# Antibody substitutions against a DUF600 domain-containing protein

The target is a DUF600 domain-containing protein from Oceanospirillales.

Target sequence: MNYSKDELMQCICESMADSLPSNWQSAYMQASISGNELDANFRYTDSETETEKPFQPDNCIAPMNAAKELQALMKAEGNTWNTVTVRITSDGKFEVFTQ

Starting antibody Fv, numbered sequentially along each chain: VH: QVQLPESGPRLVKPSETLSLTCSVSGESVNSDYNLWTWIRQHPGKGLEWIGNIQSETIKLYSPSLKTRLTISIDTSKNQFYLRLNSATAADTAVYYCARYRNPHYNILSTLYPMDVWGQGTTVTVSS VL: DIVMTQSPLSLPVTPGEPASISCRSSQSLLSRKGNTFLDWYLQKPGQSPQLLIYLASNRFSGVPDRFSGSGSGTYFTLKISRVEAEDVGVYYCMQTLKTPYTFGQGTKVEIK

Here is the predicted structure of the unmutated complex.
Amino acid sequence: MNYSKDELMQCICESMADSLPSNWQSAYMQASISGNELDANFRYTDSETETEKPFQPDNCIAPMNAAKELQALMKAEGNTWNTVTVRITSDGKFEVFTQ
Amino acid sequence: QVQLPESGPRLVKPSETLSLTCSVSGESVNSDYNLWTWIRQHPGKGLEWIGNIQSETIKLYSPSLKTRLTISIDTSKNQFYLRLNSATAADTAVYYCARYRNPHYNILSTLYPMDVWGQGTTVTVSS
Amino acid sequence: DIVMTQSPLSLPVTPGEPASISCRSSQSLLSRKGNTFLDWYLQKPGQSPQLLIYLASNRFSGVPDRFSGSGSGTYFTLKISRVEAEDVGVYYCMQTLKTPYTFGQGTKVEIK
């Protein structure tokens, strides 16, 4: 099945936003894909304490699959990376960083 | 028809590595729509999820076992494996392999339950 | 970890009568997208577990219609409308919302 970049990004962002407590200000997924193995880390910033805490999305397999497909899609476009960070803020914005 | 026979040693010495094989027949182990799963059942007790793997890439491990645990796939043999280092008596159990299947063939959707289970293999950790 | 608690742990039954098993989770299993991540399995004597119900209420293919699941949030019920002798075994609920995925303790159903 072929997925657009927009569909993959929507899956990642919604998976985080749908699973966060009401007191969050920002969150990110950092996924490293190296040697065929994917490692994902999810963290958010508490809006009251301004401290960073771990969290787990409901059904974390979906955003991990989306990251794997995003890597393949971007590689086909000439953008090769091993690590992606998808960051969202409670005001509805997102950013993507690759390395 | 998919079948998942487990195999491996029945007796493991303490501190050694518990190693099990699940042979997959009826479909490819290398699928984006299946999570290949290990479950264990302790004597006289309930079931415990150990972890799962999809397409060599995505692995989820039980946090209590993560430091000792490796789950892997060999696509050429159509098998997946459980390796649990530093075995103790607490690892004595019946071990099952199982398949989580996504019936909608959409990797961005919710995964579905374990619809196929192996027959189980008993492993005893004892001197 | 999400703790799954089943009740009763032992359920003697008479064939032909209804039976009900409950399962309670320490956290809601309802996702914001409306899915309830709760499955039911039956392990018949000497056999591997087999799937009965997935996502709280969906009967798996080939499972008789006397089995039904209900509930959302933190409280779930498996019902057997008319128990048959082949229904004996240990019933488990399982959550797959968050890792580690966890099972209830099991409910042993046996003929009186």

All structures and binding outcomes here are computed predictions, with no measurements behind them.

## Trial 1: heavy T57M, light R32N

Heavy Thr57 packs against target Asn36 and Lys68 and hydrogen-bonds to the backbones of Asn36 and Leu38. Light Arg32 bonds to the backbones of target Ala17, Asp18 and Leu20. The variant looks, by prediction, no better or worse than the starting design, which remains the reference.

Methionine keeps the packing and the Leu38 bond, while asparagine retains only the Asp18 contacts. The lost bonds may be dispensable, or offset by new heavy-chain contacts with target Glu7 and Asn59.

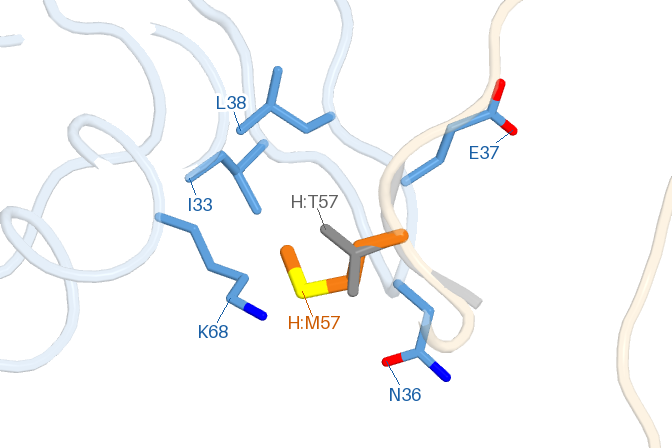
Heavy T57M near target Asn36, Leu38 and Lys68, with the old side chain gray, the new one orange and target residues blue. Throughout, dashed lines are the polar contacts of just the one model drawn; the text goes by what most predictions agree on, which may be fewer bonds.

## Trial 2: heavy T57Y, light S31R

Heavy Thr57 lies against target Asn36 and Lys68, and light Ser31 grazes target Asp58. In the modelled complex, this variant binds far less favorably than the reference.

Tyrosine reaches target Ile33 and arginine forms a salt bridge with Asp58, but neighboring light Arg32 loses two hydrogen bonds. Since losing such bonds was tolerated before, the contacts do not readily explain the drop.

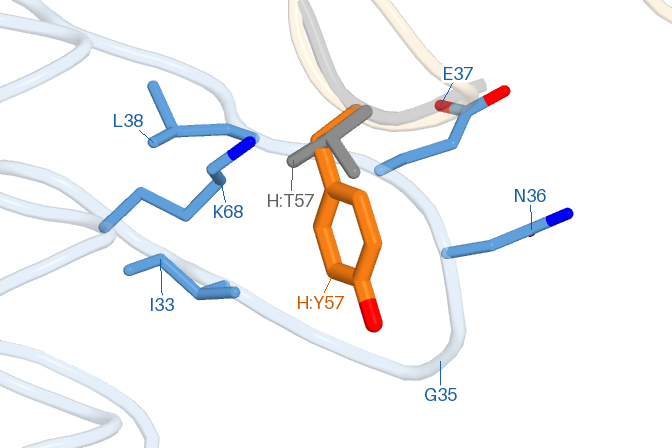
Heavy T57Y beside target Ile33, Asn36, Leu38 and Lys68.

## Trial 3: light R32K, light T99I

Light Arg32 bonds to the target backbone around Asp18, and light Thr99 holds target Gln56 through both backbone and side chain. The predicted effect on binding is an improvement, and both substitutions enter the reference.

Lysine simply packs against Asp18, and isoleucine keeps only the backbone bond. These side-chain hydrogen bonds may be worth little where water competes for them, but the contacts do not account for the gain.

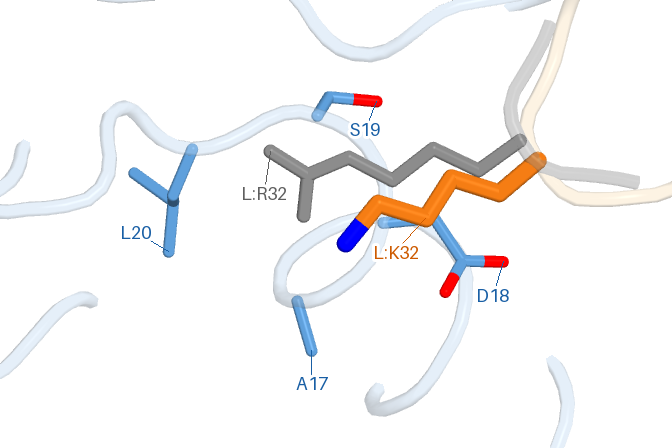
Light R32K beside target Ala17, Asp18, Ser19 and Leu20.

## Trial 4: heavy I107T, light S31H

Heavy Ile107 packs against target Tyr3, Asn65 and Glu69, its backbone bonding to the first two. Light Ser31 skims target Asp58. The pair is predicted to lower affinity.

Histidine packs against Asp58, but threonine has no stable contact, the pose shifts, and heavy Leu108 leaves target Tyr3 and Leu8. The smaller, polar threonine probably anchors CDR-H3 less well, though histidine may contribute.

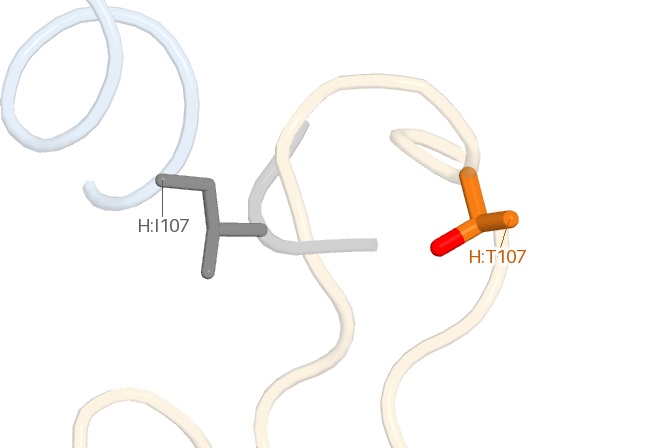
Heavy I107T, with the old binder laid onto the new pose and no target residue close enough to draw.

## Trial 5: heavy E56D, heavy Y105N

Heavy Glu56 hydrogen-bonds to target Asn36, while heavy Tyr105 brushes target Tyr3. Placed in the reference, these substitutions leave predicted binding about where it was.

Aspartate bonds to Asn36 through its backbone, heavy Thr57 adds another bond there, and asparagine stays marginal. Neither original side chain seems essential.

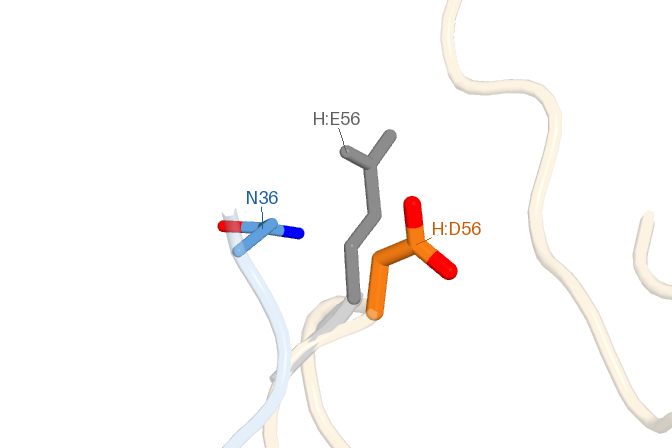
Heavy E56D beside target Asn36.

## Trial 6: heavy T57M, heavy L60E

Heavy Thr57 pairs its backbone with target Leu38, and heavy Leu60 covers target Cys60, Ile61 and Met64. The model makes this variant look like a worse binder than the reference.

Methionine packs broadly but loses the backbone pairing, glutamate touches only Ile61, and heavy Asp32 loses its salt bridge to target Lys68. Because T57M was tolerated in trial 1, the likelier cause is a charge on this hydrophobic patch.

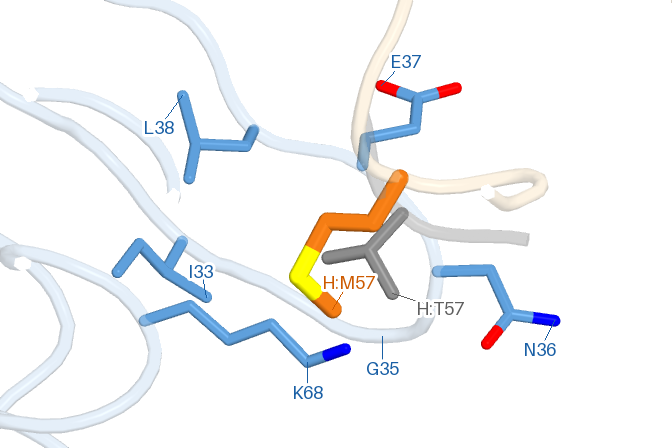
Heavy T57M among target Ile33, Asn36, Glu37, Leu38 and Lys68.

## Trial 7: light F37I, light I99G

Light Phe37 rests on target Asn59, and the backbone of light Ile99 bonds to target Gln56. Binding in the computed complex is much less favorable than for the reference.

Isoleucine makes no lasting contact, glycine hardly reaches Gln56, and light Lys98 stops packing there too. A missing ring and a more flexible CDR-L3 could each weaken this side of the interface.

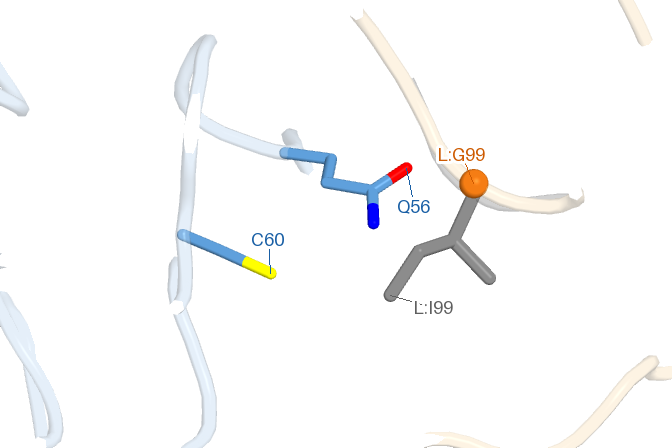
Light I99G near target Gln56 and Cys60.

## Trial 8: heavy I58M, heavy T110K

Heavy Ile58 sits on target Met64 and Asn65, and heavy Thr110 just reaches target Asn59. The expected effect on binding is a large reduction.

Methionine spreads onto target Leu38, Ile61 and Lys68, yet heavy Asp32 and Thr57 both lose their hold on Lys68. The new lysine remains peripheral. The longer methionine may displace useful neighbors, or the lysine may fit poorly in CDR-H3.

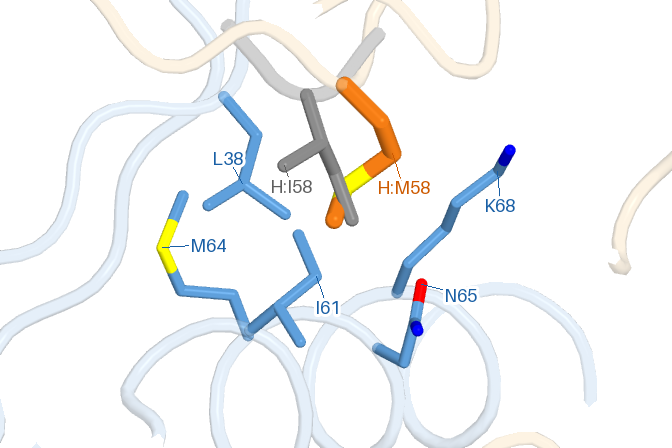
Heavy I58M among target Leu38, Ile61, Met64, Asn65 and Lys68.

## Trial 9: heavy Y105W, light S31T

Heavy Tyr105 and light Ser31 make glancing contacts with target Tyr3 and Asp58, respectively. The prediction classes this variant as affinity-preserving, so the reference stands.

Tryptophan only skims target Met1 and Tyr3, threonine packs against Asp58, and heavy Asn106 loses its bond to Tyr3. These look like small trades at the rim.

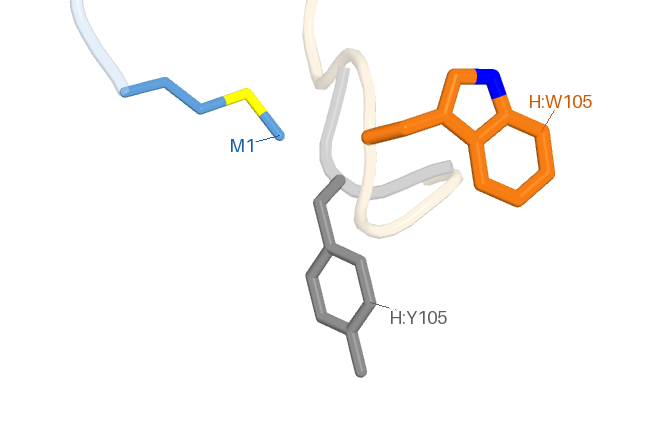
Heavy Y105W near target Met1.

## Trial 10: heavy L60R, heavy L108P

Heavy Leu60 covers the patch around target Met64, while heavy Leu108 nestles among target Tyr3, Glu7, Leu8, Cys11 and Ala66. Together, the substitutions shift predicted binding sharply for the worse.

No reliable pose emerges, so new contacts cannot be read. Arginine brings charge to a nonpolar surface, and proline shortens the side chain and constrains the loop. Either could be enough.

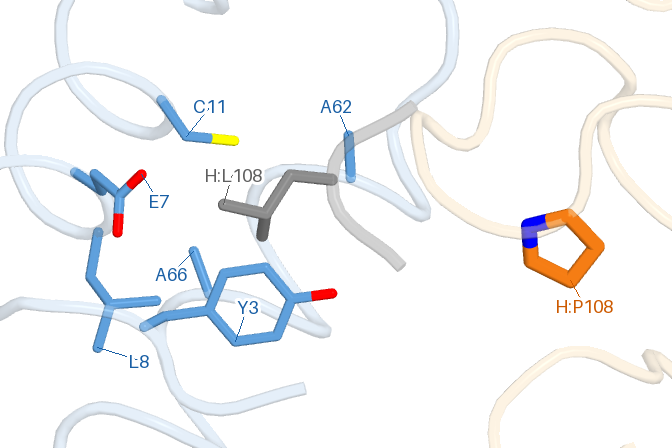
Heavy L108P, laid onto the earlier design's pose, near target Tyr3, Glu7, Leu8, Cys11 and Ala66.

## Trial 11: heavy Q54F, heavy S55P

Heavy Gln54 hydrogen-bonds to target Asn65, and heavy Ser55 lightly touches target Lys68. This variant looks like a weaker binder than the reference in the prediction.

Phenylalanine packs against Asn65 but cannot replace the bond, and proline has no persistent contact. The salt bridge from heavy Asp32 to Lys68 also goes, suggesting a disturbance beyond CDR-H2.

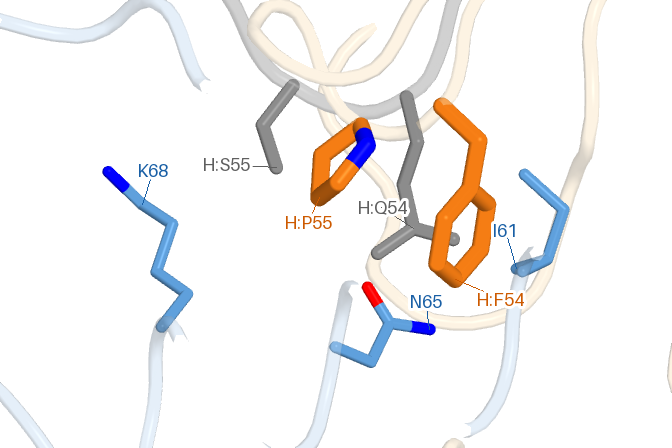
Heavy Q54F and S55P near target Ile61, Asn65 and Lys68.

## Trial 12: heavy D32W, light L97I

Heavy Asp32 forms a salt bridge with target Lys68, despite the like charge of nearby Glu69. Light Leu97 packs against target Asp58 and pairs backbones with Asn59. The modelled variant binds less favorably than the reference.

Isoleucine preserves both contacts, whereas tryptophan finds no steady partner. The lost salt bridge is the likelier cause, even though heavy Thr57 gains a bond to Lys68.

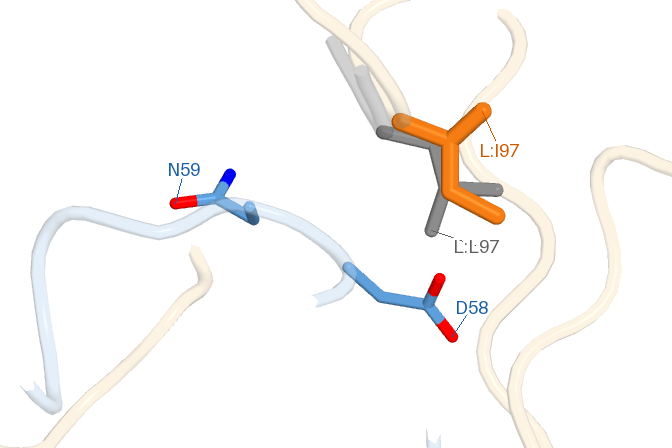
Light L97I beside target Asp58 and Asn59.

## Trial 13: heavy S55W, heavy L60D

Heavy Ser55 sits at the edge of target Lys68, and heavy Leu60 lies on the Met64 patch. Against the reference, the computed effect is a steep reduction in binding.

The complex cannot be placed with confidence. Tryptophan may crowd the interface, and aspartate probably suits the hydrophobic patch no better than the other charges tried there.

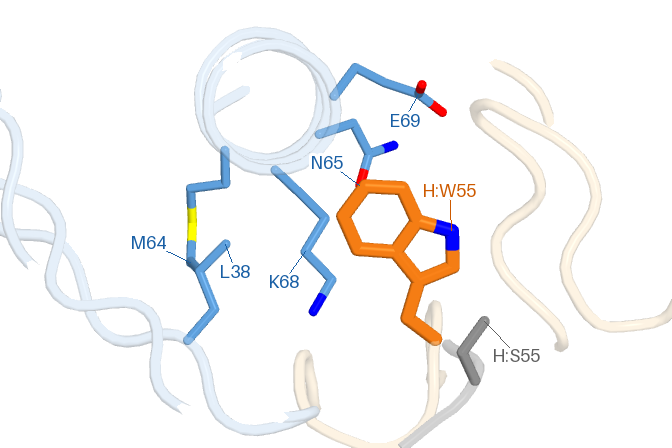
Heavy S55W near target Met64, Asn65, Lys68 and Glu69.

## Trial 14: heavy L35F, heavy I58Q

Heavy Leu35 contacts target Ile61, and heavy Ile58 contacts target Met64 and Asn65. The pair is predicted to lower affinity greatly.

Phenylalanine still meets Ile61, but glutamine keeps only Met64. Heavy Asp32 loses its salt bridge, and heavy Ile107 its bond to target Tyr3. Added bulk or polarity may unseat the antibody from this helix.

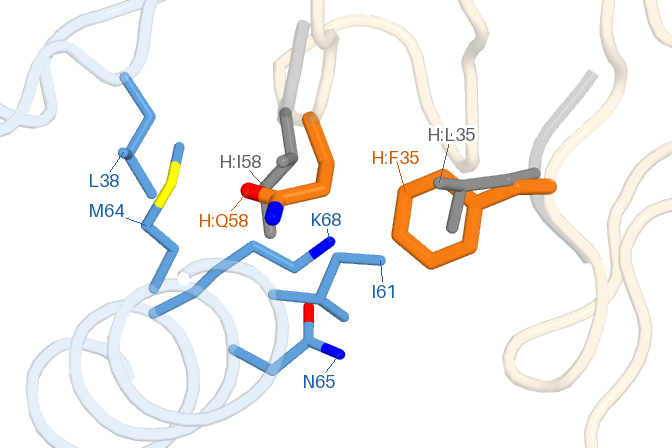
Heavy I58Q and L35F near target Ile61, Met64, Asn65 and Lys68.

## Trial 15: heavy E56L, heavy I58D

Heavy Glu56 bonds to target Asn36, and heavy Ile58 rests on target Met64 and Asn65. Introduced into the reference, the substitutions move modelled binding strongly in the unfavorable direction.

Leucine scarcely meets Asn36, and aspartate trades the packing for a salt bridge with target Lys68. That is probably a poor exchange, consistent with the other replacements of Ile58.

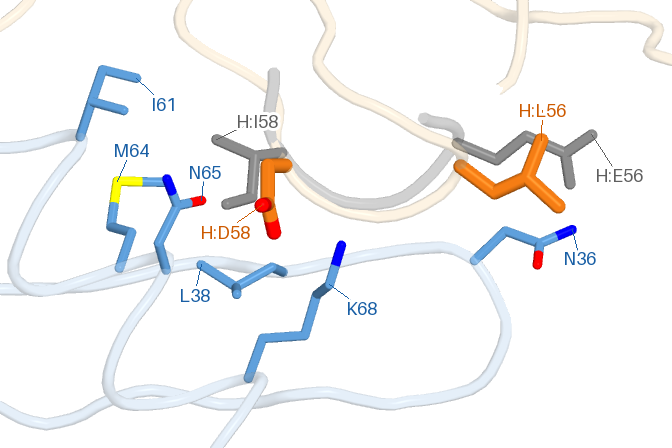
Heavy I58D and E56L near target Asn36, Met64, Asn65 and Lys68.

## Trial 16: heavy Y105K, light K33R

Heavy Tyr105 is marginal to target Tyr3, while light Lys33 forms salt bridges with target Glu14 and Asp18. Predicted binding looks neither stronger nor weaker, and the reference is unchanged.

The new lysine stays marginal, and arginine keeps both bridges. Either positive side chain seems to satisfy this acidic pair.

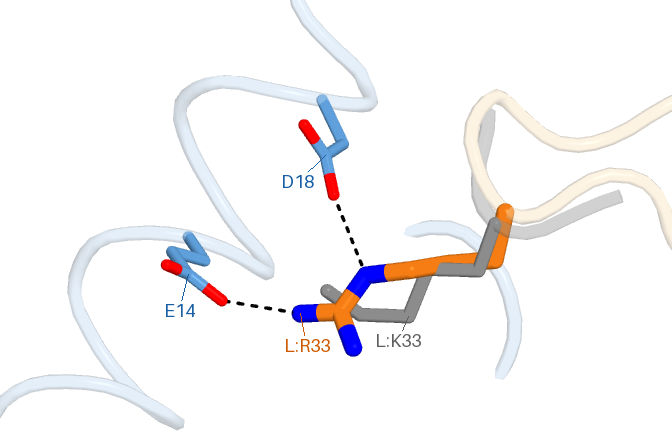
Light K33R beside target Glu14 and Asp18.

## Trial 17: heavy T110G, heavy P113A

Heavy Thr110 grazes target Asn59, and heavy Pro113 has no consistent target contact. In the modelled complex, the variant binds more favorably and becomes the reference.

The glycine backbone bonds to Asn59, while alanine stays off the target. Heavy Tyr112 now bonds to target Asn65 and joins heavy Ile58 in packing against Ile61, although heavy Asn106 loses its bond to Tyr3. A freer CDR-H3 may settle closer, but neither substitution is tested alone.

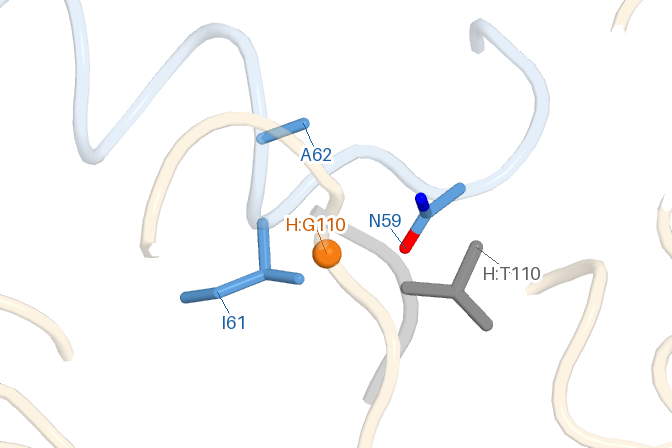
Heavy T110G near target Asn59, Ile61 and Ala62.

## What the target wants from a binder

The best design carries light R32K and T99I with heavy T110G and P113A, and is predicted to bind better than the start, with a confidently modelled interface.

Final sequence: VH: QVQLPESGPRLVKPSETLSLTCSVSGESVNSDYNLWTWIRQHPGKGLEWIGNIQSETIKLYSPSLKTRLTISIDTSKNQFYLRLNSATAADTAVYYCARYRNPHYNILSGLYAMDVWGQGTTVTVSS VL: DIVMTQSPLSLPVTPGEPASISCRSSQSLLSKKGNTFLDWYLQKPGQSPQLLIYLASNRFSGVPDRFSGSGSGTYFTLKISRVEAEDVGVYYCMQTLKIPYTFGQGTKVEIK

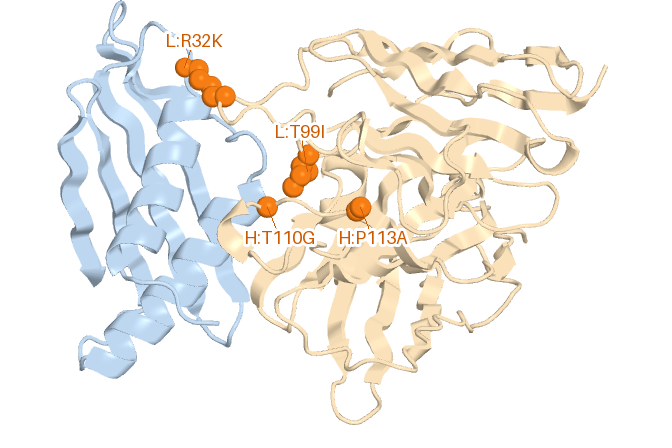
The final complex, with the target pale blue, the binder pale orange and side chains that differ from the start as orange spheres.

The predictions favor aliphatic side chains at the core: heavy Leu35, Ile58 and Leu60 over target Ile61 and Met64, and heavy Ile107 and Leu108 around target Tyr3. Around these they favor heavy Asp32 opposite target Lys68, heavy Gln54 bonding to Asn65, and lysine or arginine at light 33 facing Glu14 and Asp18. Target Asn59 appears to suit light Phe37 and close backbone contact from light Leu97 and heavy Gly110. Heavy 105 tolerates varied chemistry.

The predictions argue against charge at heavy 60, replacing heavy Ile58, proline or tryptophan at heavy 55, and shrinking heavy 107, heavy 108, light 37 or light 99. Because substitutions come in pairs, these assignments remain inferences. Extra contacts alone are a poor guide, particularly when an existing anchor is lost.